# Fitting a nanobody to the helices of a bacterial phosphotransferase

The surface this nanobody covers, on a bacterial enzyme of the phosphotransferase family, is built almost entirely from helices. It is rich in charge, with aspartates, glutamates and arginines lying among a histidine and some nonpolar side chains.

The target sequence: MSSHAAFEPLHGAEGQPTPVLRHGDTVLRPAAPWTPTVHALLDHLEQVGFTGSPRVVGDGYDDQGREVVTYVEGEFVHPHAWSDEGVHAAGRLLRRLHDATASFTPPDGAVWQRWPFHSDAPDAIISHRDAGPWHTVARGGMPVAYIDWTTAGPTDRLDEVAGAAWWNAQLHDDDIAERHGLPDAESRAGQLRLFLDGYGLSGEDRRGFVTRMIEYAVRDCAAVAIEERITPESGDTAPGPGHAVWALAWRARSAAWMLRHRPILERAVTG

The starting nanobody: DVQLVESGGGLVQPGGSLRLSCAASESIFSGKTMAWYRQGPGEQRELVAVIFSSGSTNYADSVKGRFTISRDNAKNMVYLLMSNLRPEDTAVYYCNRAGRDPWGQGTQVTVSS

The two are predicted to dock like this:
């Protein structure tokens, strides 16, 4: 019986424990007001044949009211770089997601998690909204699925691509690049191009795209400061997993790094 | 210095075939991902086919099953075998290291209707 399988905690991108558990072939997550809407999205993705997401199990809840979705088997490449093939496939996976969500109609009364990059514009798309390599399960170094869909909802398409490109090409400051064993700036600019080629970003949308990535990183940094309630009264603490100061720092340093390397990034994107 | 030279383009009837060649300097080619792009009038260069250093390949949907990319690592050459050509394949074709400088002059492929 599945009730005899072990319950094991799942850890976040920084190695921290979370309230999310694995139980055999399933993931158990505390439910939220947006859980029914996310489940409707996941069911739609299954119906249209998108393979890159967990599936809702049963009616979607266990006997304690936790959401139940399938466990996606695999590894995370992050914090290491994708291979060239992997980052190109990561772009393709995002394109396939956006194609699949184009036919999704949210149920009446749908509630999404509040998100800094939420869009109510008529041309907004439904997406994951946090599609970094830390949420992308890989097999053999190749991206196969996104996990942790609690952040899903309406967003601007180019903002979504900008965030994902920044994260999947790991356009981060030199200290972070050293910690992660990343290739040099020119190689990562090439990976940015491969990501966008995999996505199929049009030439018109590539104009101004580097500026959009920089602006996205600045807005993301500001959003973290607001969400974490960073104020003049906040005390300093040592950096570490889940630490808000580091979350601000790596985002701000990424924006500055992209600004310093704008010429090579621009040539890669628009060449 | 010119470090990429594309060749093999020409005029061909629909349904015809062409083989494009790309000579690259070792510094551009060795150990790197290489790709063919194409550019129609007023358009950006679009990815047609990519070959990774591992030898794995990927193709744009519009050419899958009709085009084949290959590489000769000993000669620093990349090839594109194009079969069953269509008028919409008309473009200047470039080989390149994943969108990075330098670019060659390209080679014109024209498929007459």
């Amino acid at each position: 019986m599945s009730s005899h399988a072990a319950f094991e905690p799942l850890h976040g991108a920084e190695g921290q424990p979370t309230p999310v558990l694995r139980h055999g072939d399933t993931v158990l997550r505390p439910a939220a007001p947006w859980t029914p809407t996310v489940h409707a999205l996941l069911d739609h993705l299954e119906q249209v044949g998108f393979t890159g997401s967990p599936r809702v199990v049963g009616d979607g809840y266990d006997d304690q009211g936790r959401e139940v979705v399938t466990y996606v088997e695999g590894e995370f490449v992050h914090p290491h770089a994708w291979s060239d093939e992997g980052v190109h496939a990561a772009g393709r996976l995002l394109r396939r997601l956006h194609d699949a969500t184009a036919s999704f109609t949210p149920p009446d009364g749908a509630v999404w998690q509040r998100w800094p990059f939420h869009s109510d514009a008529p041309d907004a798309i439904i997406s994951h909204r946090d599609a970094g390599p830390w949420h992308t399960v890989a097999r053999g170094g190749m991206p196969v699925a996104y996990i942790d869909w609690t952040t899903a909802g309406p967003t601007d398409r180019l903002d979504e691509v900008a965030g994902a490109a920044w994260w999947n090409a790991q356009l981060h400051d030199d200290d972070i690049a050293e910690r992660h064993g990343l290739p040099d700036a020119e190689s990562r600019a090439g990976q940015l191009r491969l990501f966008l080629d995999g996505y199929g970003l049009s030439g018109e949308d590539r104009r101004g795209f580097v500026t959009r990535m920089i602006e996205y990183a600045v807005r993301d940094c500001a959003a973290v400061a607001i969400e974490e309630r960073i104020t003049p009264e906040s005390g300093d603490t040592a950096p570490g997993p889940g630490h808000a100061v580091w979350a601000l720092a790596w985002r701000a340093r990424s924006a500055a790094w992209m600004l310093r390397h704008r010429p090579i990034l621009e040539r890669a994107v628009t060449g | 210095d010119v470090q990429l030279v594309e060749s093999g383009g020409g005029l061909v009837q629909p349904g015809g075939s062409l083989r494009l060649s790309c000579a690259a300097s070792e510094s551009i080619f060795s150990g790197k991902t290489m790709a063919w792009y194409r550019q129609g009038p007023g358009e950006q260069r679009e990815l047609v086919a990519v070959i990774f250093s591992s030898g794995s390949t990927n193709y744009a949907d519009s050419v899958k099953g009709r085009f084949t990319i290959s590489r000769d690592n000993a000669k620093n050459m990349v090839y594109l075998l194009m079969s069953n050509l269509r008028p919409e394949d008309t473009a200047v074709y470039y080989c390149n290291r994943a969108g990075r400088d330098p670019w060659g002059q390209g080679t014109q492929v024209t498929v007459s209707s």

Each step below edits the baseline, meaning the best design so far. All structures and effects on binding come from a computer model, and none is measured. Residues are numbered sequentially along each chain, without an antibody numbering scheme.

## The CDR2 and CDR3 loops

What happens when the binder's Phe52, in CDR2, gains a hydroxyl through F52Y? Predicted affinity falls sharply. In the baseline, the phenyl ring rests against the target's Asp84, Glu85 and His88. With tyrosine, the model cannot place the nanobody with confidence, so there are no new contacts to compare. The site may have little tolerance for a longer ring with a polar tip.

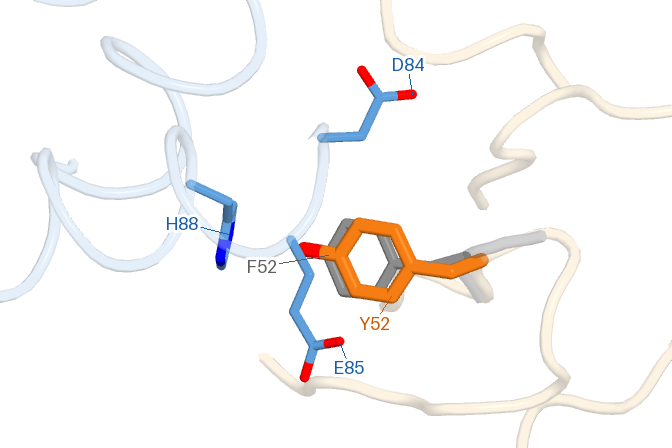
F52Y is overlaid on the baseline pose, with the old side chain in gray, the new one in orange, and the target's Asp84, Glu85 and His88 in blue. Throughout, dashed lines are the polar contacts of just the one model drawn; the text goes by what most predictions agree on, which may be fewer bonds.

How does the binder respond to G99Q, which gives a CDR3 glycine a polar side chain? The modelled interaction gets much weaker. Gly99 only grazes the target's Arg193, Arg267 and Ala268, and the glutamine variant has no reliable binding geometry. Glycine takes up little room and allows unusual backbone angles, and either property could matter here.

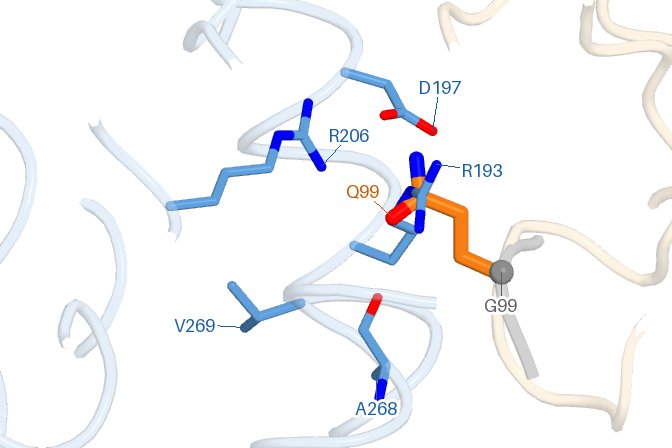
G99Q is laid onto the baseline pose among the target's Arg193, Asp197, Arg206, Ala268 and Val269.

What does a positive charge do in CDR2, introduced by S56K? It is predicted to weaken binding. The binder's Ser56 makes only glancing contact with the target's Glu85, whereas lysine lies against that residue without forming a salt bridge. The added contact does not explain the loss, although confining a flexible, charged side chain may cost more than it returns.

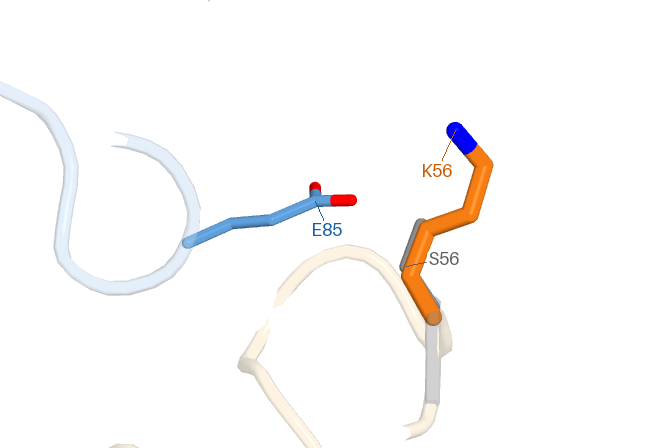
S56K is shown beside the target's Glu85.

And if R100P replaces a CDR3 arginine with proline? Predicted affinity rises, and this design becomes the baseline. The binder's Arg100 hydrogen-bonds to the backbone of the target's Glu186 and leans on Gly190. Proline instead nestles against the target's Glu186, Ile264, Arg267 and Ala268.

Other binder residues adjust too. Arg97 gains a salt bridge to Glu186, while the target's Arg193 picks up a hydrogen bond from the Gly99 backbone and packing from Trp103. The binder's Arg45 gives up its backbone hydrogen bond to Arg193 and its contact with the target's Gly271. Proline's compact ring plausibly suits this partly nonpolar spot while holding the loop in a useful shape.

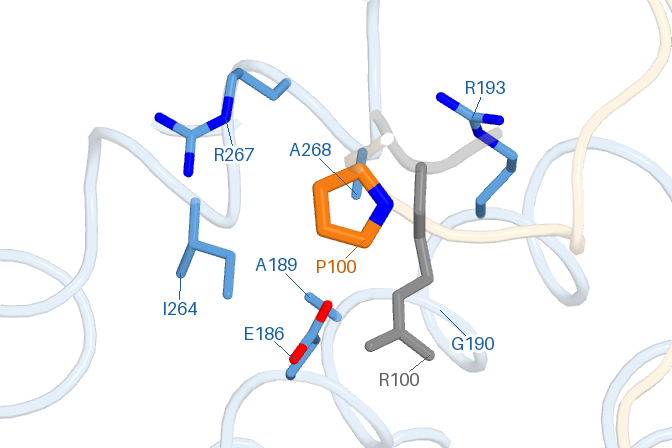
R100P appears with target residues including Glu186, Gly190, Ile264, Arg267 and Ala268.

## CDR2 and the helix around the target's His88

How does F52Y fare with Pro100 now in place? It ranks lower than the baseline, though the drop is less severe than before. This time the tyrosine can be located: it keeps phenylalanine's contacts with the target's Asp84 and Glu85 but loses the packing against His88. That suggests the hydroxyl disturbs how the ring sits beside the histidine.

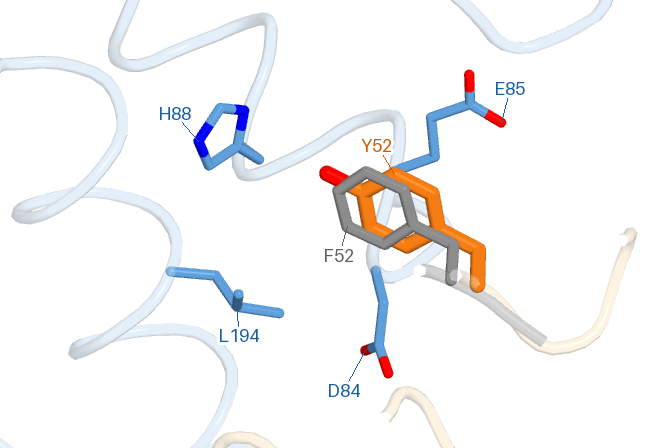
F52Y is shown with the target's Asp84, Glu85, His88 and Leu194.

What comes of N58D, which turns a CDR2 amide into an acid of nearly the same shape? The modelled interaction gets stronger, and the edit joins R100P in the baseline. The binder's Asn58 simply rests against the target's His88. Aspartate keeps that contact, adds a hydrogen bond to the histidine and forms a salt bridge with the target's Arg92.

Elsewhere, the binder's Ser54 gains a hydrogen bond to the target's Glu85, and Arg45 returns to the target's Gly271. The likeliest source of the gain is a negative charge placed where both His88 and Arg92 can reach it.

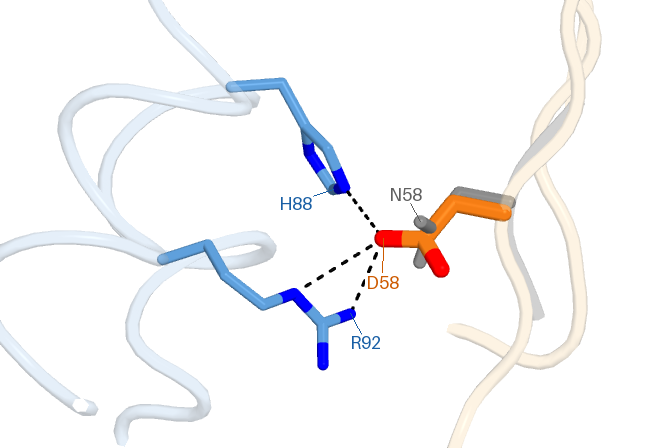
N58D is drawn next to the target's His88 and Arg92.

Where does D58Q, a longer and neutral side chain at the same position, leave the design? Predicted affinity decreases, so Asp58 stays. Glutamine still touches the target's His88, but the hydrogen bond to it and the salt bridge to Arg92 disappear, as does the contact between the binder's Arg45 and the target's Gly271. Both amides trail aspartate, which supports the idea that charge is what counts.

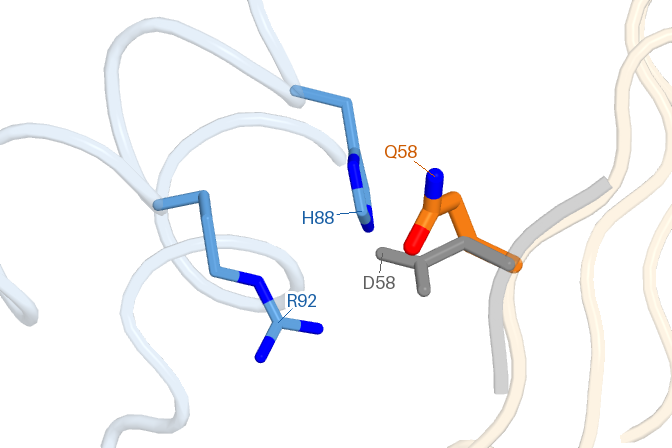
D58Q is seen alongside the target's His88 and Arg92.

What if F52K trades the CDR2 aromatic ring for a positively charged chain? The variant ranks far lower. Phe52 lies across the target's Asp84, Glu85 and His88, and the two acids might seem natural partners for lysine. Yet the model finds no convincing way to dock this variant. A flat, nonpolar face appears to matter more here than an opposite charge.

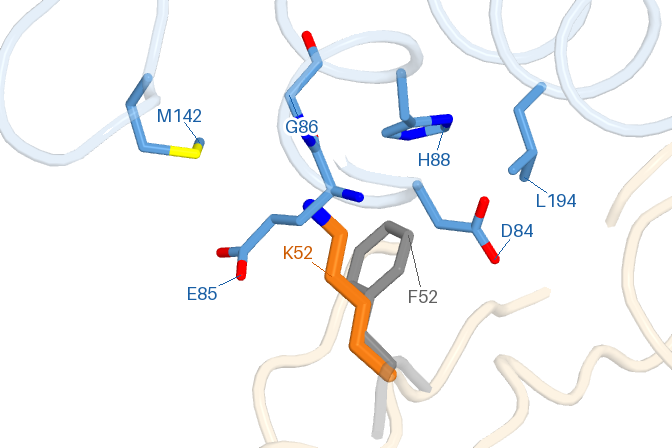
F52K is superimposed on the baseline pose, near target residues including Asp84, Glu85, His88 and Leu194.

Does S54R, which puts arginine in place of a small CDR2 residue, change the picture? Predicted affinity stays about level, and the baseline keeps serine. The hydrogen bond from Ser54 to the target's Glu85 is lost, and arginine finds no lasting partner on the target. That bond seems to be worth little, perhaps because water can replace it.

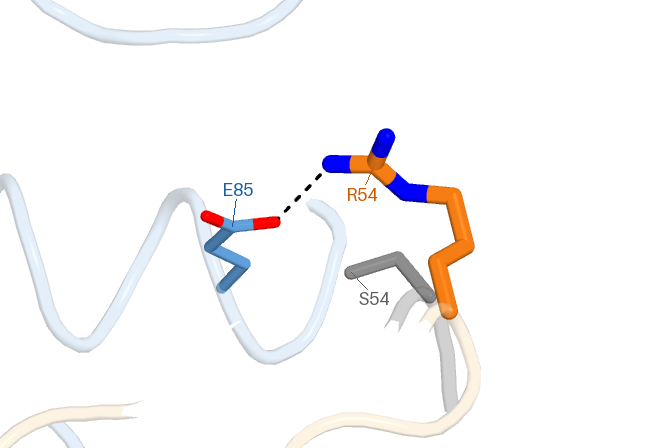
S54R is pictured with the target's Glu85.

What is the effect of Y59S, which removes an aromatic ring at the end of CDR2? The design ranks about the same, and the edit is not carried forward. Tyr59 just brushes the target's Arg92, while the serine variant makes a backbone hydrogen bond to it. The binder's Arg45 also slips off the target's Gly271. These changes may offset each other, or both may be minor.

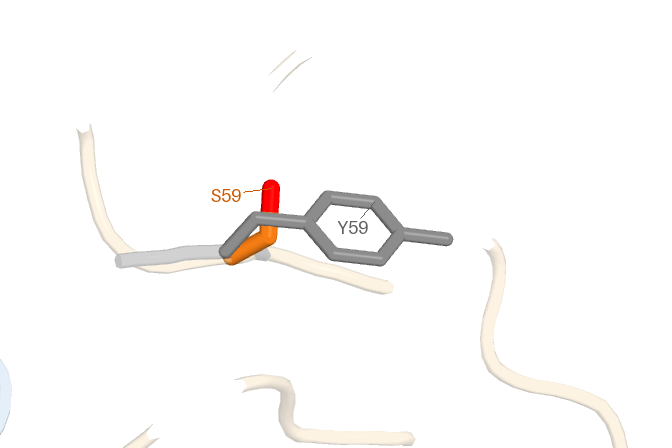
Y59S is shown alone, with no target residue close enough to be drawn.

## The loops facing the target's Glu186 and Glu85

Back in CDR3, how does lysine compare with proline in P100K? The edit is predicted to weaken binding greatly. In the baseline, Pro100 fits against the target's Glu186, Ala189, Ile264, Arg267 and Ala268. Lysine hardly reaches Glu186, and the nanobody shifts on the target.

The contacts that arrived with proline vanish as well: the binder's Arg97 loses its salt bridge to Glu186, and Gly99 and Trp103 lose their hold on the target's Arg193. Arginine and lysine both rank below proline, suggesting that a long, flexible, positive side chain is a poor way to organize this loop.

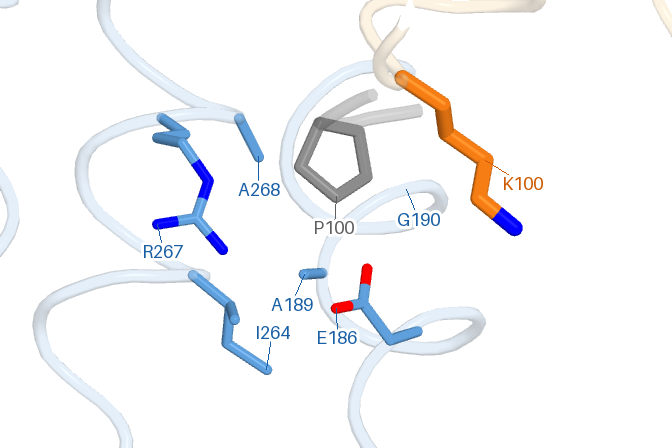
P100K is displayed among the target's Glu186, Ala189, Gly190, Ile264, Arg267 and Ala268.

What follows when S54G removes a CDR2 side chain altogether? The modelled interaction is essentially unchanged, and serine remains. Like arginine, glycine gives up the hydrogen bond to the target's Glu85 and makes no persistent contact of its own. Such different residues faring alike implies that position 54 contributes little.

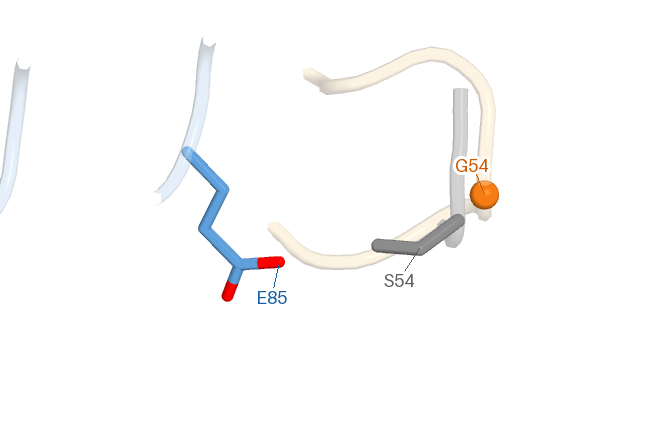
S54G is shown near the target's Glu85.

How does CDR3 take another proline, through A98P? Predicted affinity increases, and the edit enters the baseline. The binder's Ala98 sits against the target's Leu194, and proline extends that packing to Arg193. The binder's Asn96 gains a hydrogen bond to Arg193, and its Tyr37 switches from packing against that arginine to hydrogen-bonding with it.

Farther away, the binder's Val50 meets the target's His88, while its Arg45 and Ser54 lose their respective contacts with Gly271 and Glu85. A reasonable reading is that proline adds nonpolar surface and stiffens the loop, helping nearby residues gather around Arg193.

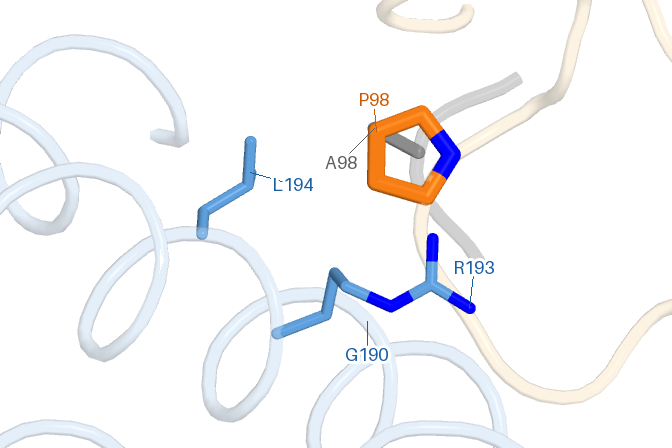
A98P is drawn with the target's Gly190, Arg193 and Leu194.

What about F52Q, which puts a neutral, polar side chain in CDR2? Predicted affinity falls steeply. Phe52 still covers the target's Asp84, Glu85 and His88 in the baseline, whereas the glutamine variant yields no trustworthy placement. Tyrosine, lysine and glutamine all add polarity and alter shape, so the site probably favors the plain phenyl ring.

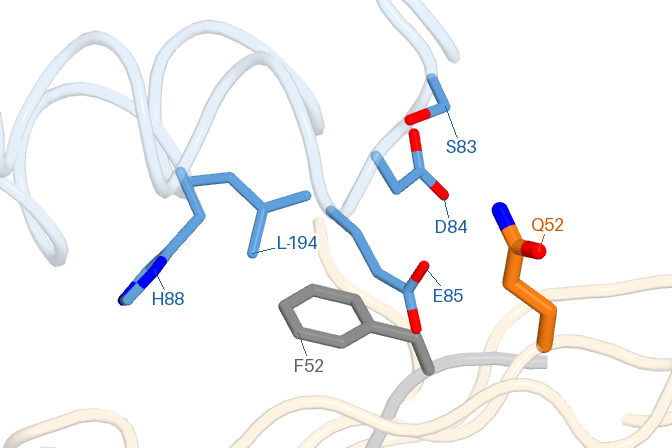
F52Q is overlaid on the baseline pose beside the target's Ser83, Asp84, Glu85, His88 and Leu194.

## The whole interface

The best design overall is N58D+A98P+R100P. It ranks far higher than the starting nanobody, and its interface is predicted with confidence.

Its sequence: DVQLVESGGGLVQPGGSLRLSCAASESIFSGKTMAWYRQGPGEQRELVAVIFSSGSTDYADSVKGRFTISRDNAKNMVYLLMSNLRPEDTAVYYCNRPGPDPWGQGTQVTVSS

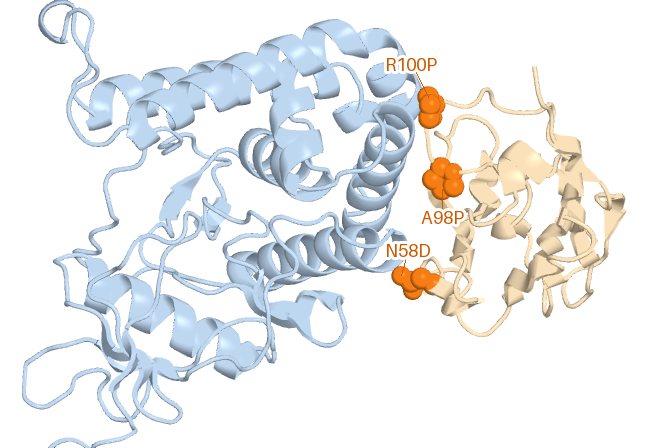
The final complex has the target in pale blue and the binder in pale orange, with the side chains changed by N58D+A98P+R100P as orange spheres.

In CDR2, the predictions favor phenylalanine at position 52, against the target's Asp84, Glu85 and His88, and aspartate at 58, paired with the target's His88 and Arg92. Serine is preferred to lysine at 56, where it hydrogen-bonds to Glu85 in the final model. Positions 54 and 59 tolerate the replacements tried.

In CDR3, they favor a compact Pro98, Gly99, Pro100 stretch against the target's Glu186, Arg193, Leu194, Ile264 and Arg267. Arg193 is a hub, also engaged by the binder's Tyr37, Asn96 and Trp103. The binder's Thr33 meets the target's Asp84, its Tyr37 and Leu47 meet Asp197, and its Gln44 meets the backbone of Gly203 and Glu204, though no step tests these positions.

The changes to avoid, by these predictions, are polar replacements at 52, neutral amides at 58, a large side chain such as glutamine at 99, and lysine at 52, 56 or 100, even with target acids nearby. For all its charge, this surface is predicted to prefer a nonpolar ring, a compact and constrained loop, and a short acidic side chain beside its Arg92.